# Designing a minibinder against an RCK C-terminal domain-containing protein

The target, from Actinomycetes: MRVRVEQTPLPGIGVRHDLVTSSGRTVGVVSHRNGRRDLVLYDVDDPDASLASIPLTDDEAEALADVLGASLMLGQLAGLRQQAAGLLTEQVALPAGSPFVGRRLGDTRARSRTGASIVAVLRDREVIASPEPSFRFETNDVVVAVGTRQGLDGVTAILAGDDG

The starting binder, 79 residues long: SLAEYLSPEEREELRILTAIVIAMGRRFAAAIANGIDIEAFSKANPDYPWRVRVALSLTVQVLELIHLYIQRRRRARRQ

Structure prediction before any mutation:
């Protein structure tokens, strides 16, 4: 269940934002019209009775939000990075004299031969994303590929005409 | 602006990666809009787990650049 943040106008003073934690504790912030903020811990039995109130300057509130947000984001990114572990992204220029100039992307058979995927081609400052197997290479194309180190080295070799 | 807190190389990387992630998402959305059953799509595309891993890798790289921009901007505003 997602946590709900309640907003309560405080006429003449500012605005209160509060939520109830999974432990049942009500925590809130009173944002005063003059820009000051109070971080407030409320009584479990009476959410209108504060147990503690910590005034925060704008800089202190931003620093606390940064700490809280950065910790959450780093945890989320770490989880996503683990699911994508071992993958690199590399730009591989189509070398001069490549046998694939004028040929189709599918003719490389890069995915089956190397395990890497060609995800884009850079041409004339344009990003040609998710090209179809029928896409034809031109001189000066730069391939963007995703794969293991070995897979990406394989793509480089294929585009150079080295069928290793 | 991005120029204030990201290098030219970081901005170009973000531009390229974002374009790829958007294009990948549009292809999946188009398949769904044409009435493709997600389970049948997965079975018809045996390389689907790999495609998900690729998409995640690119998305993480985009998010890391955005996070870097936000952190640099916040540091500069506190000074």
């Amino acid at each position: 269940m997602r946590v709900r943040v309640e907003q309560t106008p405080l006429p003449g003073i500012g605005v209160r934002h509060d939520l109830v934690t999974s432990s049942g504790r009500t925590v809130g912030v009173v944002s005063h019209r003059n820009g000051r903020r109070d971080l407030v811990l409320y009584d479990v039995d009476d959410p209108d009775a504060s147990l503690a109130s910590i005034p925060l300057t704008d800089d202190e509130a931003e620093a606390l939000a940064d700490v809280l947000g950065a910790s959450l984001m780093l945890g989320q990114l770490a989880g996503l990075r683990q699911q994508a572990a071992g993958l690199l992204t590399e730009q591989v220029a189509l070398p001069a004299g490549s046998p694939f100039v004028g040929r189709r992307l599918g003719d490389t058979r890069a995915r089956s031969r190397t395990g890497a995927s060609i995800v884009a081609v850079l041409r004339d400052r344009e990003v040609i994303a998710s090209p179809e197997p029928s896409f034809r290479f031109e001189t000066n194309d730069v391939v963007v590929a995703v794969g293991t180190r070995q897979g990406l080295d394989g793509v480089t070799a294929i585009l150079a005409g080295d069928d290793g | 602006s991005l120029a204030e807190y990201l290098s030219p190389e970081e901005r170009e990387e973000l531009r390229i990666l974002t374009a790829i992630v958007i294009a990948m998402g549009r292809r999946f959305a188009a398949a769904i809009a044409n009435g493709i059953d997600i389970e049948a799509f997965s079975k018809a595309n045996p390389d689907y787990p790999w495609r998900v891993r690729v998409a995640l890798s690119l998305t993480v790289q985009v998010l890391e650049l955005i996070h870097l921009y936000i952190q640099r901007r916040r540091r500069a505003r506190r000074q």

The site centers on a largely nonpolar stretch of target strands, including Val119, Val127 and Val146, bordered by Leu87, Arg111 and a helical region around Gln83. The binder meets it with helices 1 and 3. Every structure and binding effect described here is predicted, not measured. Each design is compared with the baseline, the best design so far.

## 1. Position 55

The first edit is tyrosine in place of Ala55, a helix 3 residue with no steady target contact. By the model, this design is more likely to bind, and it becomes the baseline. Tyr55 has no steady contact either, so the contacts leave the gain unexplained.

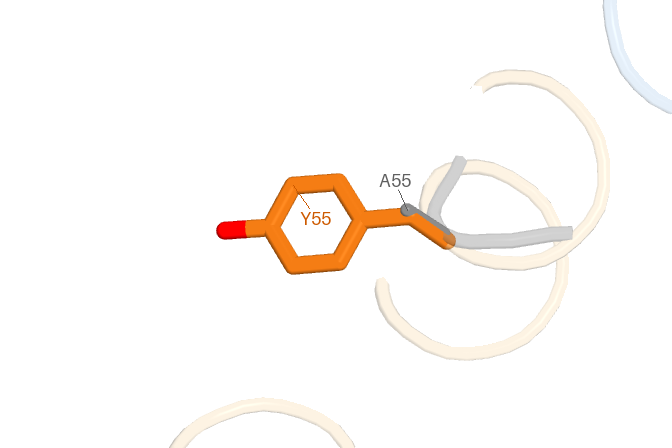
Tyrosine in place of Ala55, with the old side chain gray and the new one orange; target residues, blue in these close-ups, are too distant to appear. In every panel, a dashed line is a polar contact in that particular model; a bond that most other predictions lack is treated as absent in the text.

## 2. Position 24

Glycine goes in place of Met24, which grazes target Ser130 from helix 1. Predicted binding becomes less likely. Gly24 still brushes Ser130, and binder Tyr55 gains a hydrogen bond to it. Glycine may loosen the helix or remove internal packing.

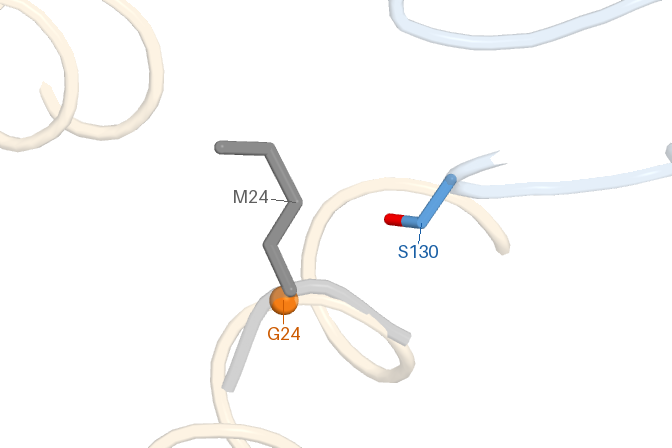
Glycine in place of Met24, beside target Ser130.

## 3. Positions 19 and 58

This design has valine in place of Ala19 and phenylalanine in place of Leu58. The old residues rest on target Val127 and Val146, respectively. The model finds it far less likely to bind. Val19 keeps its partner, Phe58 spreads across target Thr89, Val119, Val144 and Val146, and the pose shifts. Added bulk may displace the binder, though neither edit is tested alone.

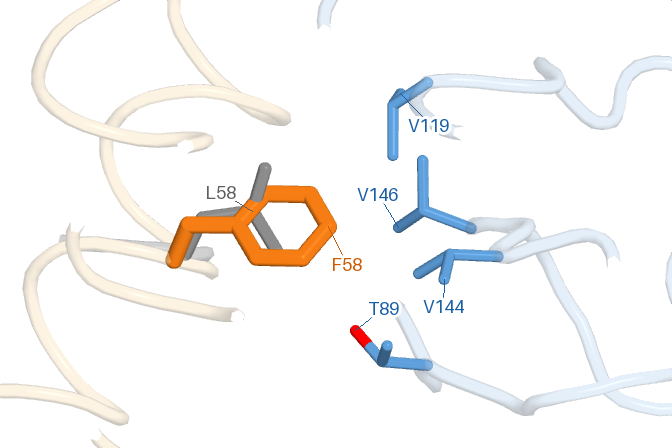
Phenylalanine in place of Leu58, with target Thr89, Val119, Val144 and Val146.

## 4. Position 47

Next comes glutamate in place of Asp47, which forms a salt bridge with target Arg111. The modelled chance of binding is about the same, and the baseline stays. Glu47 keeps the bridge, suggesting that either acid can reach.

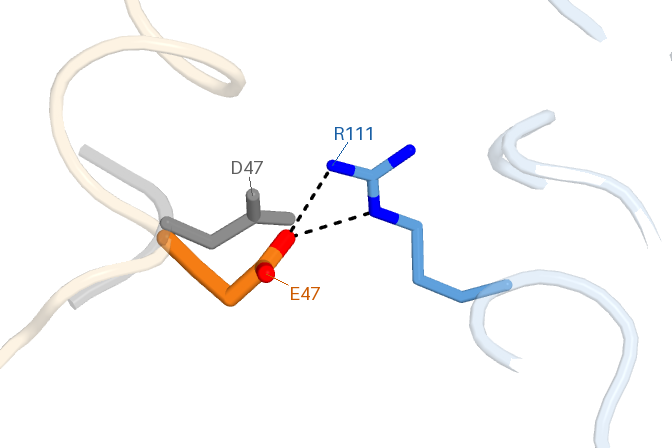
Glutamate in place of Asp47, with target Arg111.

## 5. Positions 58 and 64

Phenylalanine in place of Leu58, the contact for target Val146, now accompanies histidine in place of Glu64, which lies against target Leu77 and pairs with Arg81. Binding is far less likely, by the model. His64 holds neither contact, Phe58 reaches target Thr89, Val119 and Val146, and the pose shifts again. The shared phenylalanine is a suspect, but it always comes with another edit.

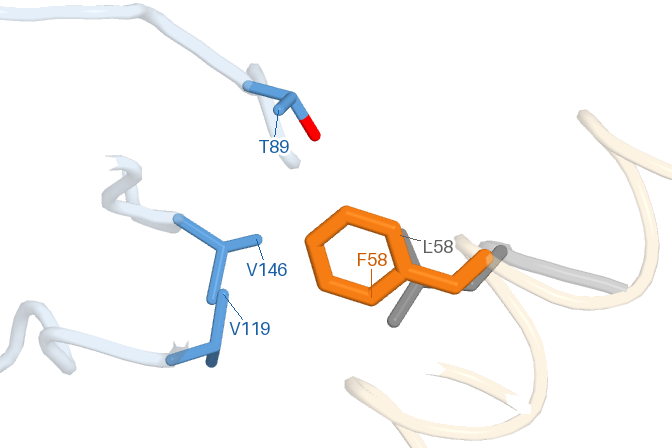
Phenylalanine in place of Leu58, with target Thr89, Val119 and Val146 and the old binder overlaid on the new pose.

## 6. Positions 47 and 64

The edits are arginine in place of Asp47 and aspartate in place of Glu64, the salt-bridge partners of target Arg111 and Arg81. The model rates this design less likely to bind. Neither new residue makes steady contact, and binder Arg27 loses its links to target Ser130 and Glu132. Arg47 may be repelled by Arg111, while Asp64 may be too short.

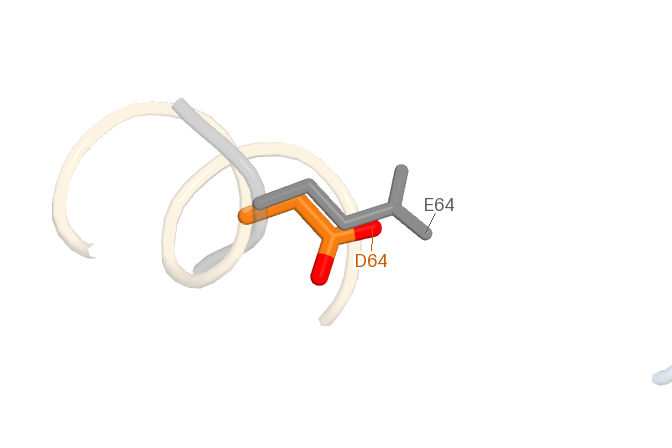
Aspartate in place of Glu64, with no target residue near enough to draw.

## 7. Positions 12 and 54

Aspartate goes in place of Glu12, which has no steady contact, and tryptophan in place of Val54, which sits on target Val146. By the model, binding is far less likely. No reliable pose emerges, so new contacts cannot be assigned. A large indole could plausibly crowd the space that valine fills, but the edits are not separated.

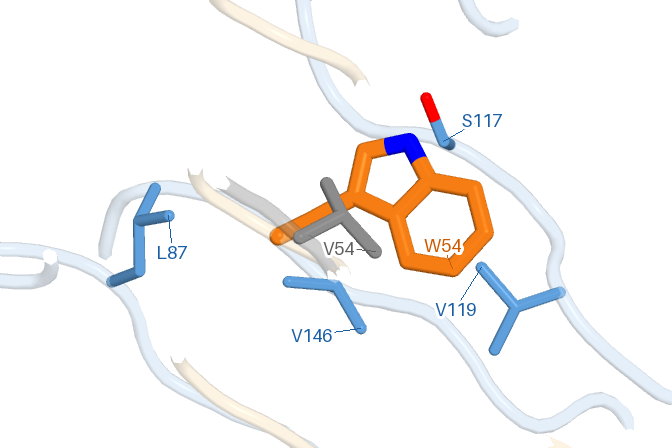
Tryptophan in place of Val54, near target Leu87, Ser117, Val119 and Val146.

## 8. Positions 22 and 32

Helix 1 receives glycine in place of Ile22 and glutamate in place of Ile32. Neither isoleucine steadily touches the target. The design is more likely to bind, by the model, and both edits join Tyr55 in the baseline. Gly22 skims target Ala63, Asp66 and Val67, Glu32 lies against target Met73, and binder Ile20 adds contact with Val144. The helix may settle closer, though neither edit can take the credit alone.

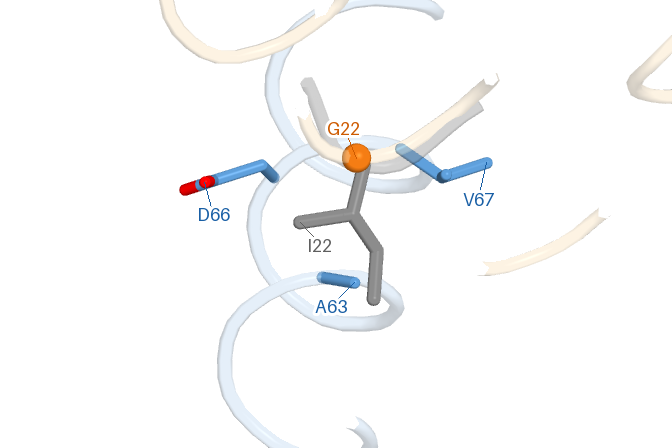
Glycine in place of Ile22, near target Ala63, Asp66 and Val67.

## 9. Position 50

The edit is glutamine in place of Trp50, which lies against target Leu87, Arg111 and Gly147 and hydrogen-bonds to Ser117. The model judges binding less likely. Gln50 only grazes target Leu87 and Gly115. It probably cannot replace the indole's combination of a broad face and a well-placed hydrogen-bond donor.

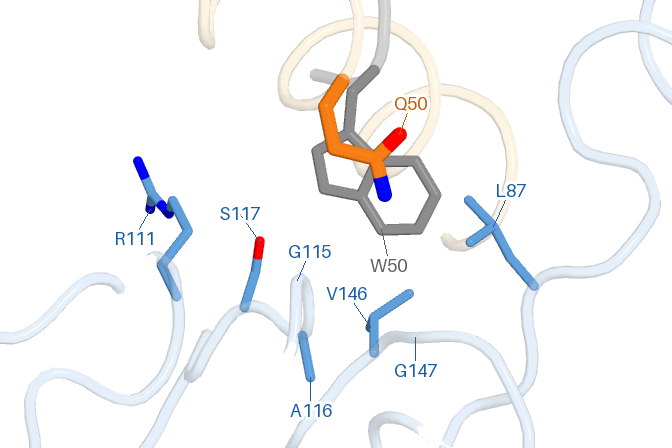
Glutamine in place of Trp50, near target Leu87, Arg111, Gly115, Ser117 and Gly147.

## 10. Position 70

Here glutamate stands in place of Ile70, which touches target Ala52 from helix 3. The predicted likelihood of binding hardly moves, and the edit is not kept. Glu70 has no steady partner, so this peripheral contact seems dispensable.

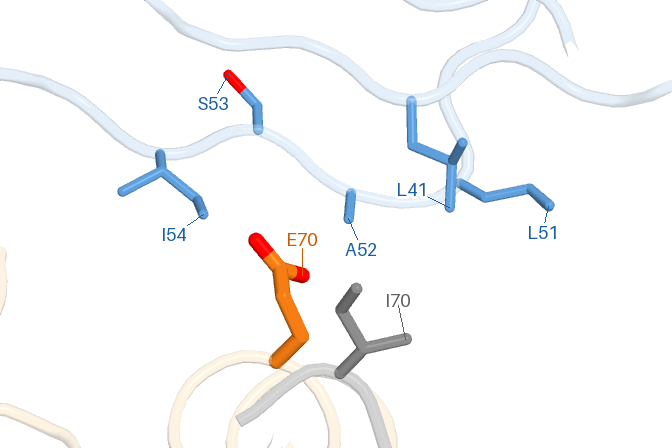
Glutamate in place of Ile70, near target Leu41, Leu51, Ala52, Ser53 and Ile54.

## 11. Position 49

Histidine goes in place of Pro49, early in helix 3 and without steady target contact. The model finds this design more likely to bind, so His49 enters the baseline. It too lacks a steady contact. Removing proline might relax the backbone beside binder Trp50, but the contacts offer no explanation.

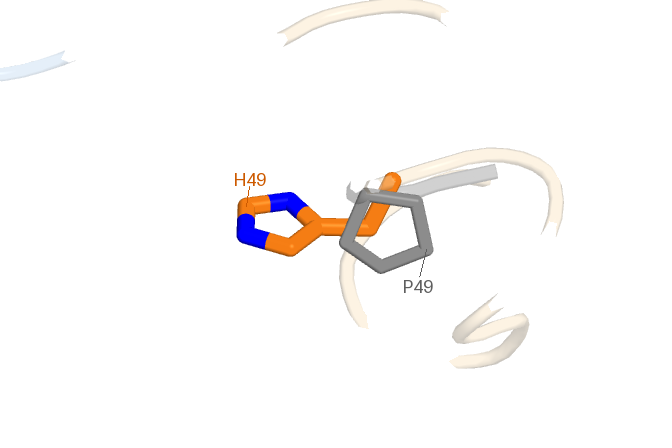
Histidine in place of Pro49, with no target residue close enough to show.

## 12. Position 20

This design carries phenylalanine in place of Ile20, which nestles against target Val119, Ala120 and Val144. It is far less likely to bind, by the model. Phe20 keeps Val119 and reaches target Ser130 but loses Ala120 and Val144. The patch apparently suits a compact branched side chain better than a rigid ring.

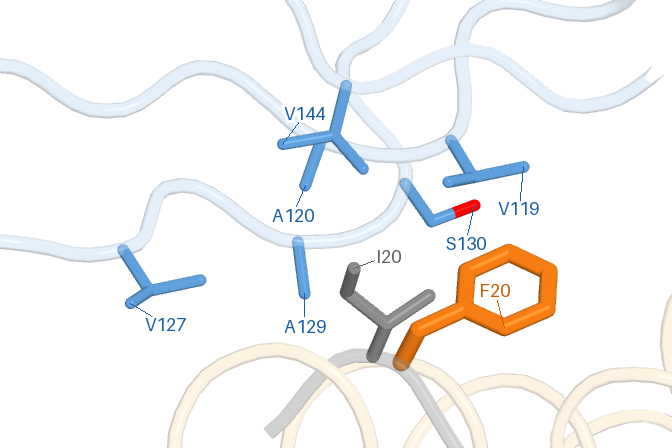
Phenylalanine in place of Ile20, near target Val119, Ala120, Ser130 and Val144.

## 13. Positions 50 and 55

Phenylalanine in place of Trp50 comes with leucine in place of Tyr55. The tryptophan engages target Leu87, Arg111, Ser117 and Gly147, while the tyrosine has no steady partner. Modelled binding is less likely. Phe50 touches Arg111 and Ser117 but loses Leu87, Gly147 and the hydrogen bond, and Leu55 makes no steady contact. This fits a preference for tryptophan, although losing Tyr55 may also matter.

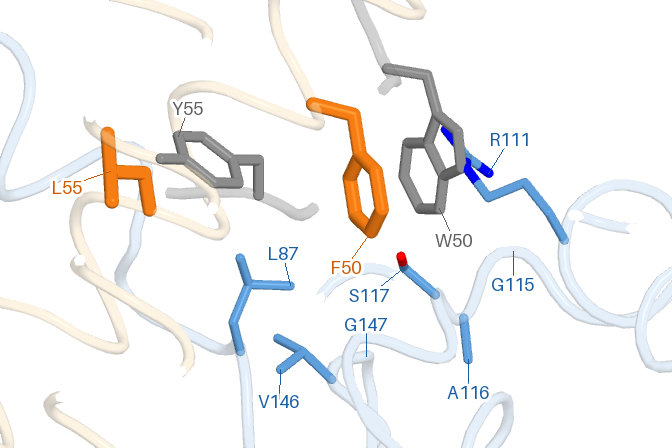
Phenylalanine in place of Trp50 and leucine in place of Tyr55, with target residues including Leu87, Arg111 and Ser117.

## 14. Position 56

The edit is alanine in place of Leu56, which leans on target Gln83. By the model, binding is about as likely as before, and the baseline stands. Ala56 lightly touches target Leu80, Gln83 and Ala84, while binder Val62 and Leu63 reach target Val67. Small adjustments may offset the lost bulk.

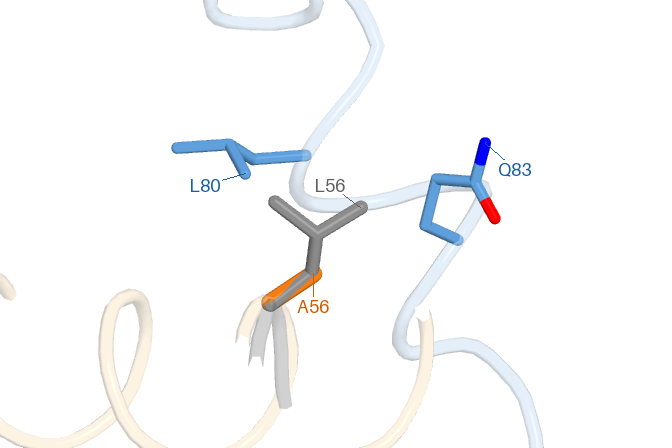
Alanine in place of Leu56, beside target Leu80 and Gln83.

## 15. Position 64

Glutamine goes in place of Glu64, the partner of target Leu77 and Arg81. The model sees essentially no change in the chance of binding, so Glu64 stays. Gln64 holds neither contact, suggesting that the salt bridge contributes little. That turns suspicion toward Phe58 in design 5 and Arg47 in design 6, without proving either responsible.

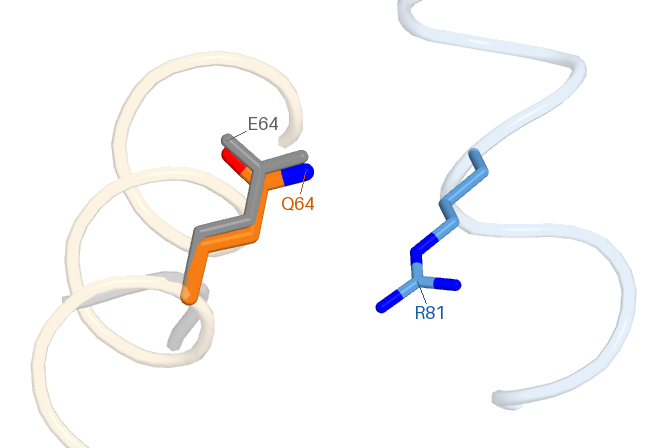
Glutamine in place of Glu64, near target Arg81.

## 16. Positions 53 and 57

The edits are isoleucine in place of Arg53 and aspartate in place of Ser57. Both old residues touch target Leu87, and Arg53 also hydrogen-bonds to the backbone of Gln83 and Ala85. This design is less likely to bind, by the model. Ile53 meets target Leu80, Gln83 and Ala84 without those bonds, and Asp57 sets a charge against Leu87. Either change could be costly.

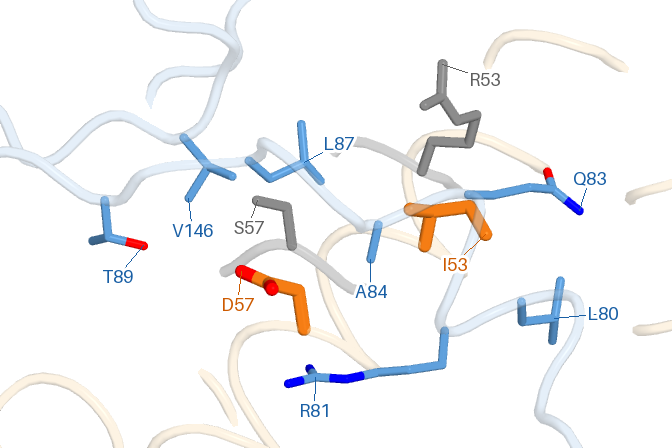
Isoleucine in place of Arg53 and aspartate in place of Ser57, near target Leu80, Gln83, Ala84 and Leu87.

## 17. Positions 53 and 73

Phenylalanine in place of Arg53, which bonds to the target backbone at Gln83 and Ala85, accompanies lysine in place of Arg73, which pairs with target Asp66. The model again makes binding less likely. Phe53 rests on target Gln83, Ala84 and Leu87, and Lys73 loses the bridge. Nonpolar packing seems a poor substitute for Arg53's hydrogen bonds, though neither replacement there is tested alone.

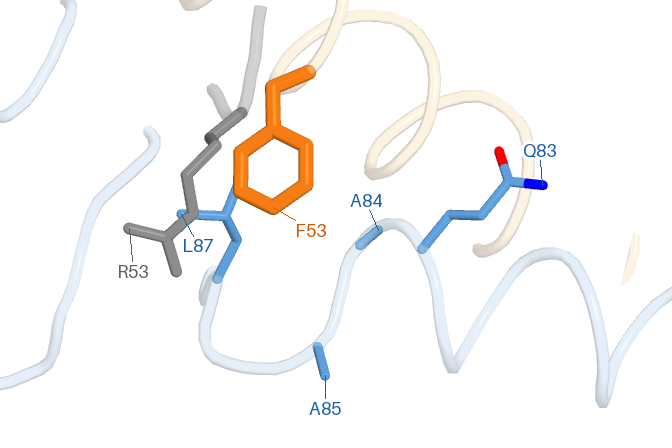
Phenylalanine in place of Arg53, with target Gln83, Ala84, Ala85 and Leu87.

## What this target wants from a binder

The best binder is design 11, carrying Gly22, Glu32, His49 and Tyr55: SLAEYLSPEEREELRILTAIVGAMGRRFAAAEANGIDIEAFSKANPDYHWRVRVYLSLTVQVLELIHLYIQRRRRARRQ

By the model, it is far more likely to bind than the starting design, and its interface is predicted with confidence.

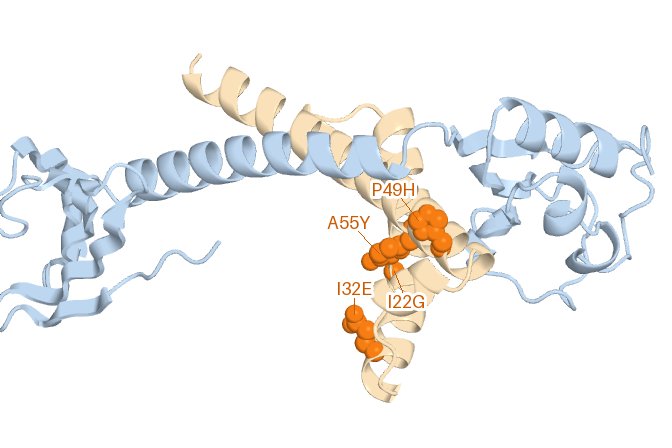
The final complex, with the target pale blue, the binder pale orange and the side chains that differ from the start as orange spheres.

The predictions favor modest nonpolar side chains against the target strands. Binder Ile16 and Ala19 meet Val127, Ile20 covers Val119, Ala120 and Val144, and Val54 and Leu58 meet Val146. Avoid phenylalanine at 20, and treat aromatics at 54 and 58 as risky on the evidence of paired edits.

Around this core, the model favors binder Trp50 for packing and bonding to target Ser117. It probably also favors Arg53 for backbone hydrogen bonds and either acid at 47, opposite target Arg111. Binder Arg15 and Gln61 add hydrogen bonds to target Arg125 and Thr89 but are untested. Binder positions 56, 64 and 70 tolerate the single edits tried, whereas glycine at 24 is disfavored.

Finally, the predictions favor keeping Tyr55, His49 and the Gly22 and Glu32 pair. None is among the final design's steady contacts, so positions beside the interface deserve attention too.